The target was an XRE family transcriptional regulator, possibly just one domain of it: MNSKKLTAEELTEKQEKVKAWLHILDKIYGVKMNVFSKAIGIHNQNLHNFRKGKRGLTEEKTILLEKVIVLKYGRLLMLEDREYESISK

The starting design was a 93-residue minibinder: MSEREEAIIELKTIMLGILSILLNKVKDPEIRERIKEMREEVRKAPPEEIEDLVKALLKLMERISEVPKGIISTLIKALEIDLKEYKKKIEKQ

This is the structural model for those sequences.
């Protein structure tokens, strides 16, 4: 099986996307961010700093965070079927 | 790091995030190329250019017909909220 790691650019783009989805969920929909920190197993302050661009996340945590956002809030964010398929990869 | 520098980073963070969402959704090669160019422009922008880039991003989003209008409206709203917060931080300096 081909083990596929994200390039640095792909990881950066995914982290950028995830930050924007978190901002939307927070500022527009009022979703509490601790839902996500608990789901991916990091401290609230680390998620806060990630959202503010002050730190990164590992690739593993980034992928998990994306999955949590899509699975819990994909319908609210009006994501299309192809975006759910990209999460399963 | 000053409060002004942090505000610039925060605004750039939401702009880059919006551009990455759009890059994941848009297939038109001309628009994709403009998104890629704007991502680099945002990364390199000095503070005095940031608001012009926000305006450029808002205009770009109005051109994108491939993305459902509800998503575009949400992204515009998020960007406008963050621009307002950025301006408040700069004015307190």

The site was mostly helical, with binder helices 1, 2 and 4 lying against the target's Glu13 to Ile28 stretch and reaching nearby Lys52, Lys54 and Met78. All structures and binding changes here were computed, not measured.

## Design 1

The predicted effect of leucine in place of Ile18 and Ile71, tyrosine in place of Ile21 and serine in place of Ala78 was a large reduction in binding. Ile21 had rested against target Lys17 and Trp21, and Ile71 against target Met78. The variant could not be placed reliably, leaving the cause unclear.

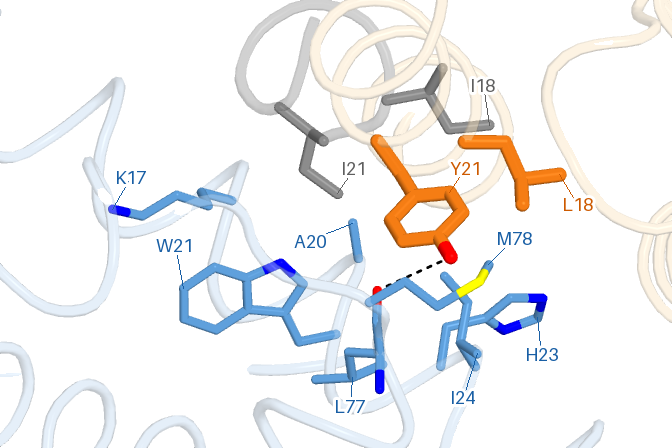
Tyr21 and Leu18 near target Lys17, Ala20 and Trp21, with old side chains gray, new ones orange and target residues blue. Only one of the repeated predictions is pictured each time, with dashes for its possible hydrogen bonds; a bond that most other predictions lack is treated as absent in the text.

## Design 2

With arginine in place of Glu10 and Lys27, glutamine in place of Arg43 and aspartate in place of Glu85, the starting binder was predicted to bind worse. Its pose changed, and the salt bridge from position 43 to target Glu16 disappeared. Position 85 switched partners from target Lys27 to Arg75.

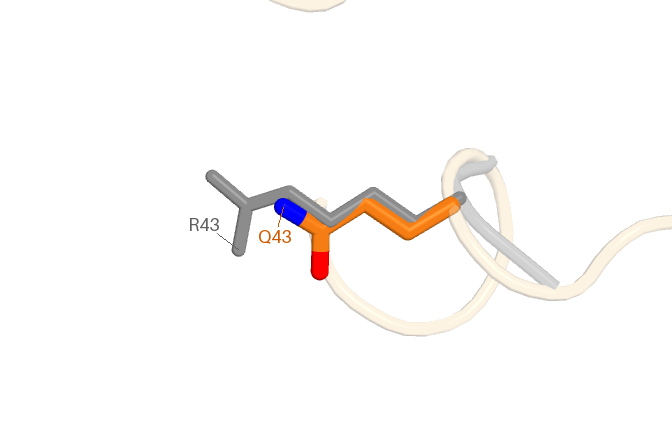
Glutamine in place of Arg43, with the old binder laid onto the new pose.

## Design 3

Lysine in place of Ile14 and Arg39, histidine in place of Lys27 and leucine in place of Ile71 were together computed to be very unfavorable. Arg39 had paired with target Glu13 and Glu16, while Ile14 had contacted target Ala20 and His23. No dependable pose emerged to show what went missing.

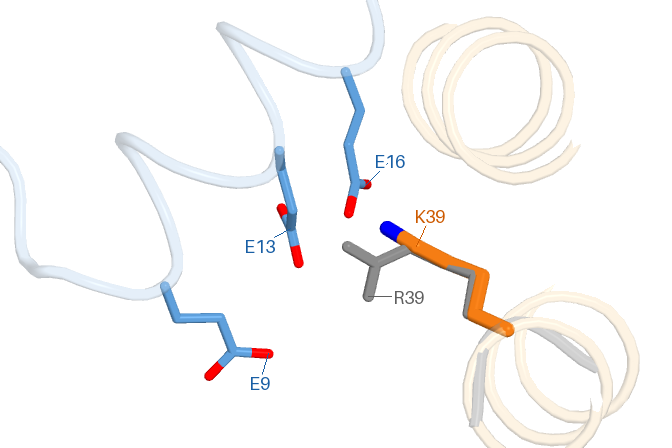
Lysine in place of Arg39, laid onto the earlier pose near target Glu9, Glu13 and Glu16.

## Design 4

Asparagine in place of Gly17 reduced predicted binding. In helix 1, the glycine had grazed target Glu16, Lys17 and Ala20. The asparagine met target Lys72 and Tyr73 in a different pose, suggesting that the original arrangement had little room for a side chain.

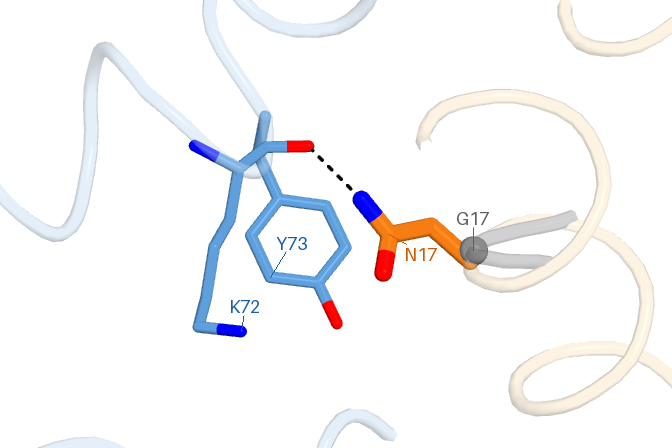
Asparagine in place of Gly17 near target Lys72 and Tyr73, with the old binder laid onto the new pose.

## Design 5

As for aspartate in place of Glu6, the binder was expected to bind about as well as the starting design, which remained the best so far. The shorter acid no longer lay against target Lys54 but kept the salt bridge, so charge seemed to matter more than length.

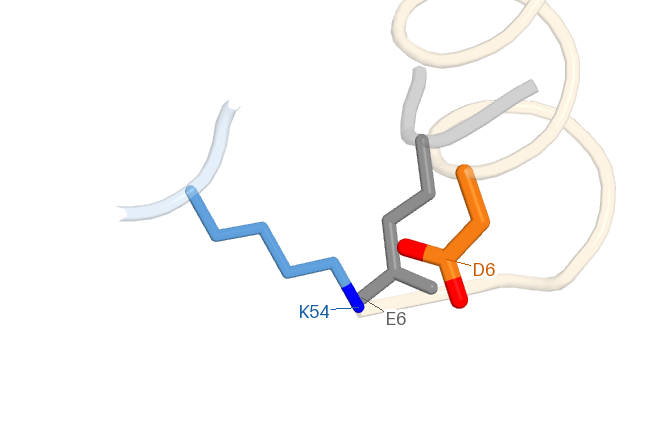
Aspartate in place of Glu6, beside target Lys54.

## Design 6

Tryptophan in place of Lys77 was unfavorable in the model. Both side chains leaned on target Ile28 from helix 4. The large ring found no new partner, but the contacts did not explain the decline.

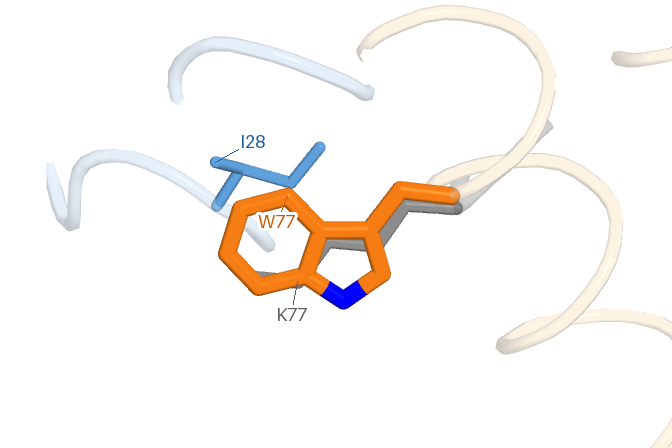
Tryptophan in place of Lys77, beside target Ile28.

## Design 7

The computed effect of arginine in place of Glu6 was weaker binding. The salt bridge to target Lys54 gave way to two positive charges close together. Since aspartate had been tolerated, this position appeared to prefer an acid.

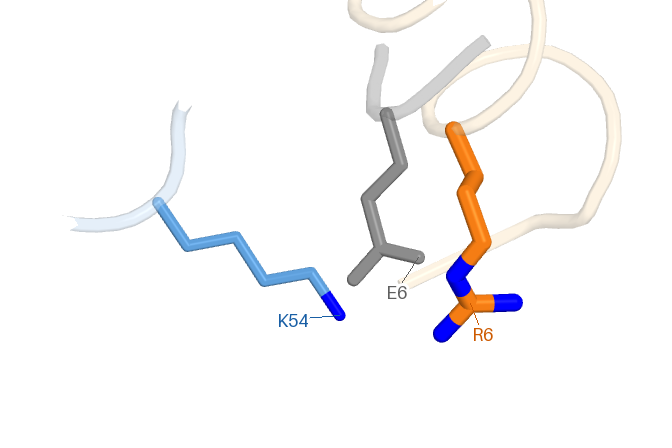
Arginine in place of Glu6, beside target Lys54.

## Design 8

With tryptophan in place of Ile71, the binder ended up binding worse in the prediction. The ring kept the contact with target Met78, but binder Lys25 lost its salt bridge to target Glu83. The added bulk may have disturbed this edge of the interface.

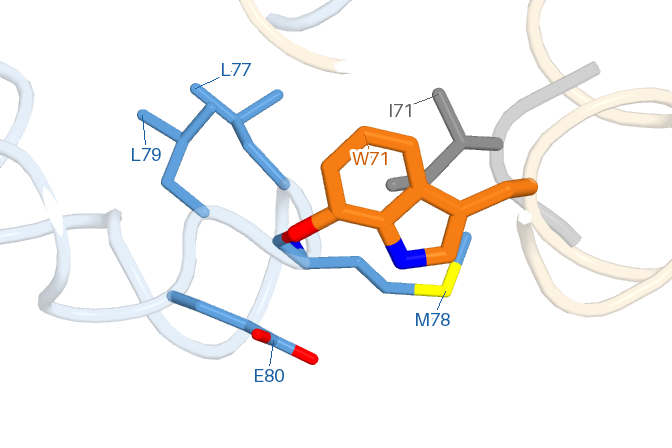
Tryptophan in place of Ile71, near target Leu77, Met78, Leu79 and Glu80.

## Design 9

Glutamine in place of Asp82 was predicted to be favorable. The aspartate in helix 4 had only brushed target His23, whereas the longer, neutral glutamine settled against it. Binder Ile81 also gained contact with target Lys27, though binder Ile14 lost target Ala20. The extra reach plausibly helped, and this became the best design so far, carrying Gln82 forward.

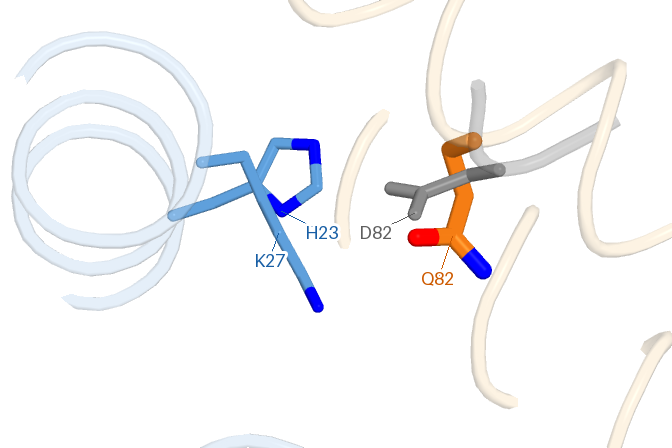
Glutamine in place of Asp82, near target His23 and Lys27.

## Design 10

Judged against that new best, aspartate in place of Pro68 reduced modelled binding. This loop proline had sat against target Asp81, while its replacement made no lasting contact. Charge repulsion or a more flexible loop could have been responsible.

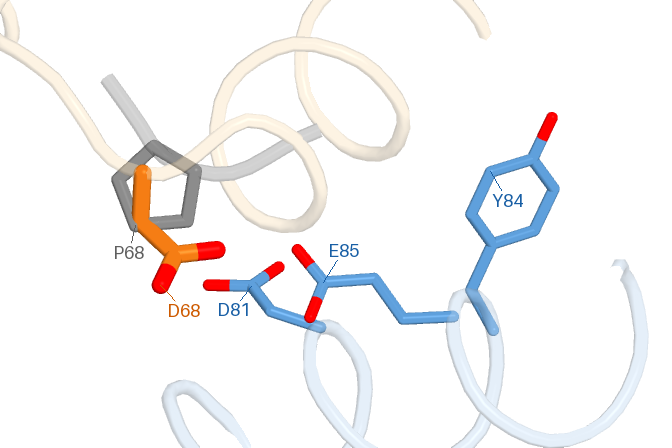
Aspartate in place of Pro68, near target Asp81, Tyr84 and Glu85.

## Design 11

As for glutamine in place of Glu10, aspartate in place of Ile18, arginine in place of Thr74 and threonine in place of Gln82, the binder was predicted to bind far worse. Thr74 had contacted target Ile24, and Ile18 had skimmed target Ala20. Charges beside those nonpolar residues may have been costly, but the pose was too uncertain to tell.

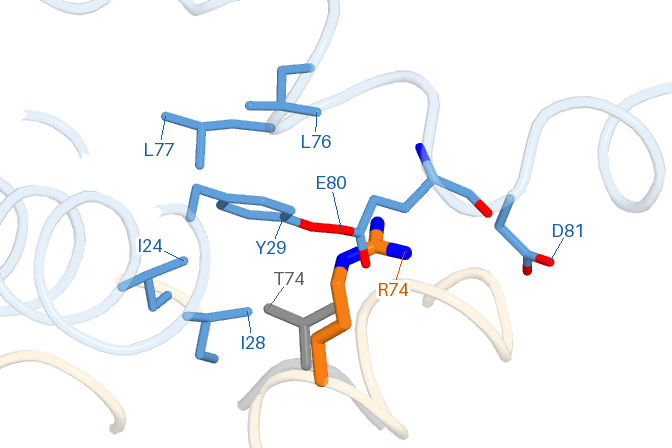
Arginine in place of Thr74, laid onto the earlier pose near target Ile24, Ile28 and Tyr29.

## Design 12

Aspartate in place of Glu10, alanine in place of Leu23 and arginine in place of Lys69 and Lys89 were strongly unfavorable by computation. Asp10 formed a salt bridge with target Lys52, yet binder Glu6 and Ile9 no longer nestled against target Lys54 and Gly53. Helix 1 may have loosened there, though no single substitution could be blamed.

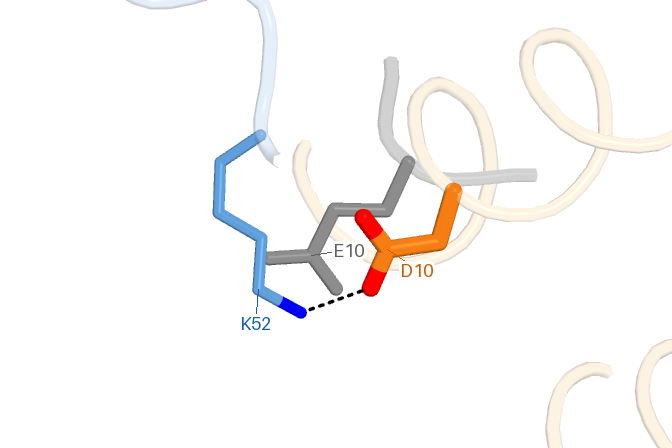
Aspartate in place of Glu10, beside target Lys52.

## Design 13

The predicted effect of valine in place of Leu16, arginine in place of Lys25 and Gly70, and glutamate in place of Lys84 was an improvement. Arg25 hydrogen-bonded to the backbone of target Met78, which the lysine had scarcely reached. Arg70 bonded to the backbone of target Leu76 and lay against Met78, where glycine had offered nothing. Val16 kept the contact with target Glu16, and Glu84 had no stable partner.

Binder Asn24 and Pro68 also gained contacts, with target Lys17 and Met78 respectively. Long arginines suit backbone carbonyls and may have helped, but neither was tested alone. All four substitutions were carried forward in the new best design so far.

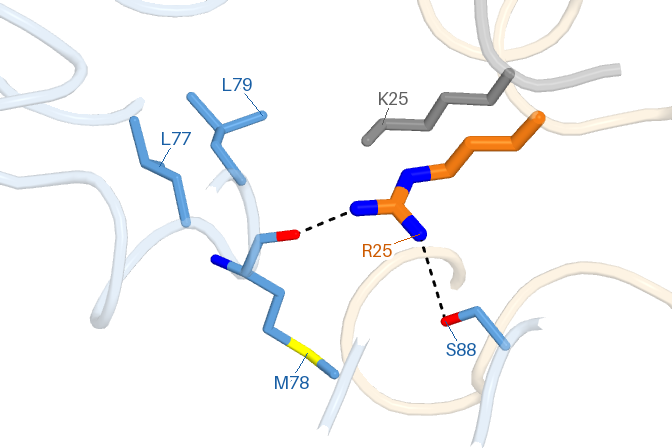
Arginine in place of Lys25, near target Leu77, Met78 and Leu79.

## Design 14

With leucine in place of Ile14, the binder was expected to bind worse. Leucine touched target Ala20 as well as His23, but binder Ala78 lost its backbone hydrogen bond to target His23, and binder Ile81 lost target Lys27. The different branching in helix 1 may have nudged helix 4 away.

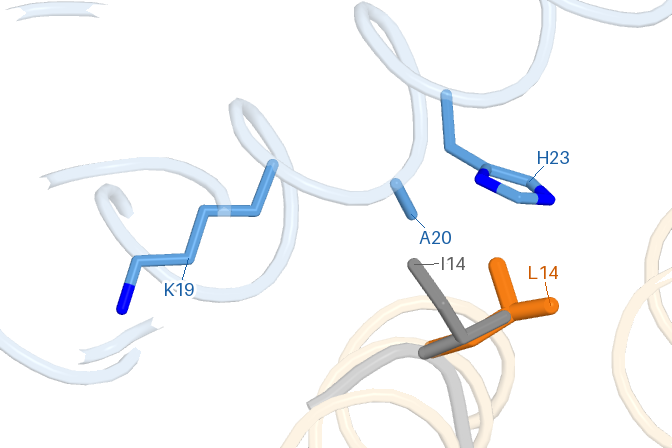
Leucine in place of Ile14, near target Lys19, Ala20 and His23.

## Design 15

Valine in place of Ser20 had essentially no predicted effect and was not kept. It traded a hydrogen bond to target Glu16 for packing against target Glu13, Glu16 and Lys17. Binder Arg25 gained a salt bridge to target Glu80, while binder Ile21, Asn24 and Pro68 lost contacts, so the changes apparently balanced.

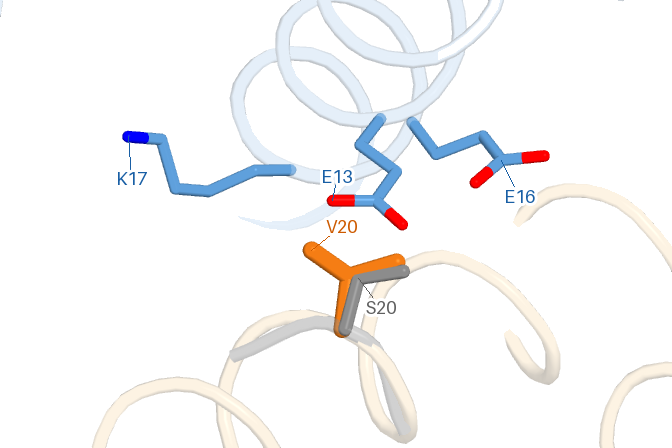
Valine in place of Ser20, near target Glu13, Glu16 and Lys17.

## Design 16

Alanine in place of Ile9, tyrosine in place of Val16, valine in place of Arg25 and serine in place of Ala78 sharply reduced computed binding. Tyr16 and Ser78 preserved the old contacts, but Val25 could not hydrogen-bond to target Met78 as arginine had. Helix 1 also lost packing around target Lys52 to Lys54 and the bond from binder Ser20 to target Glu16. The losses were too widespread to assign to one substitution.

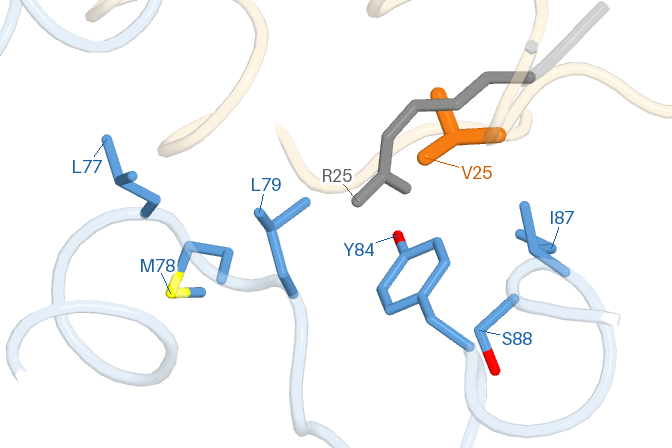
Valine in place of Arg25, near target Leu77, Met78 and Leu79.

## Design 17

As for histidine in place of Pro68, the binder was predicted to bind far worse. The proline had been resting on target Met78, and the variant had no trustworthy pose. With aspartate also unfavorable, proline's compact, rigid ring probably suited this loop.

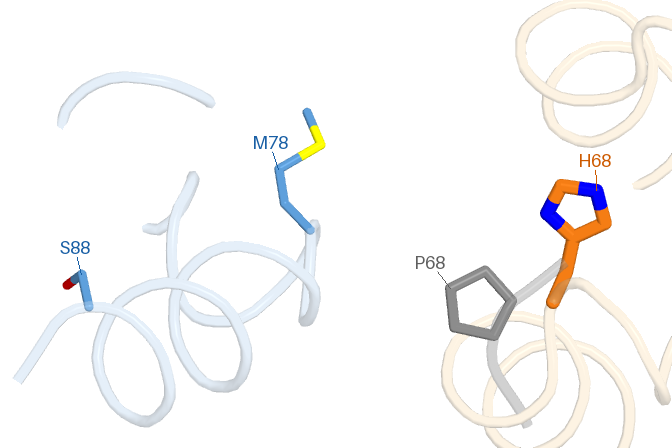
Histidine in place of Pro68, near target Met78 and Ser88.

## What the target wants

The best overall was design 13, with Val16, Arg25, Arg70, Gln82 and Glu84: MSEREEAIIELKTIMVGILSILLNRVKDPEIRERIKEMREEVRKAPPEEIEDLVKALLKLMERISEVPKRIISTLIKALEIQLEEYKKKIEKQ

Its interface was confidently modelled, and its predicted binding was far better than the start's.

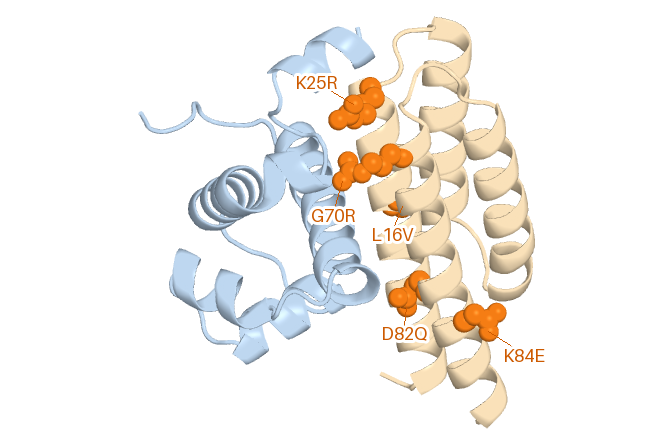
The final complex, with the target pale blue, the binder pale orange and substituted side chains as orange spheres.

The predictions favored an acid at binder position 6 for target Lys54, isoleucine at 14 and glutamine at 82 against target His23, and Pro68 and Ile71 against target Met78. Arginines at 25 and 70, reaching the target backbone, were favored as part of a group. Position 20 accepted serine or valine.

The best model also paired binder Arg39 and Arg43 with target Glu13 and Glu16, and binder Glu10 and Glu85 with target Lys52 and Lys27. Binder Ile21 and Thr74 covered target Trp21 and Ile24. None of these positions was tested alone.

The predictions argued against a positive charge at binder position 6, asparagine at 17, tryptophan at 71 or 77, replacing Pro68, and even the modest change to leucine at 14.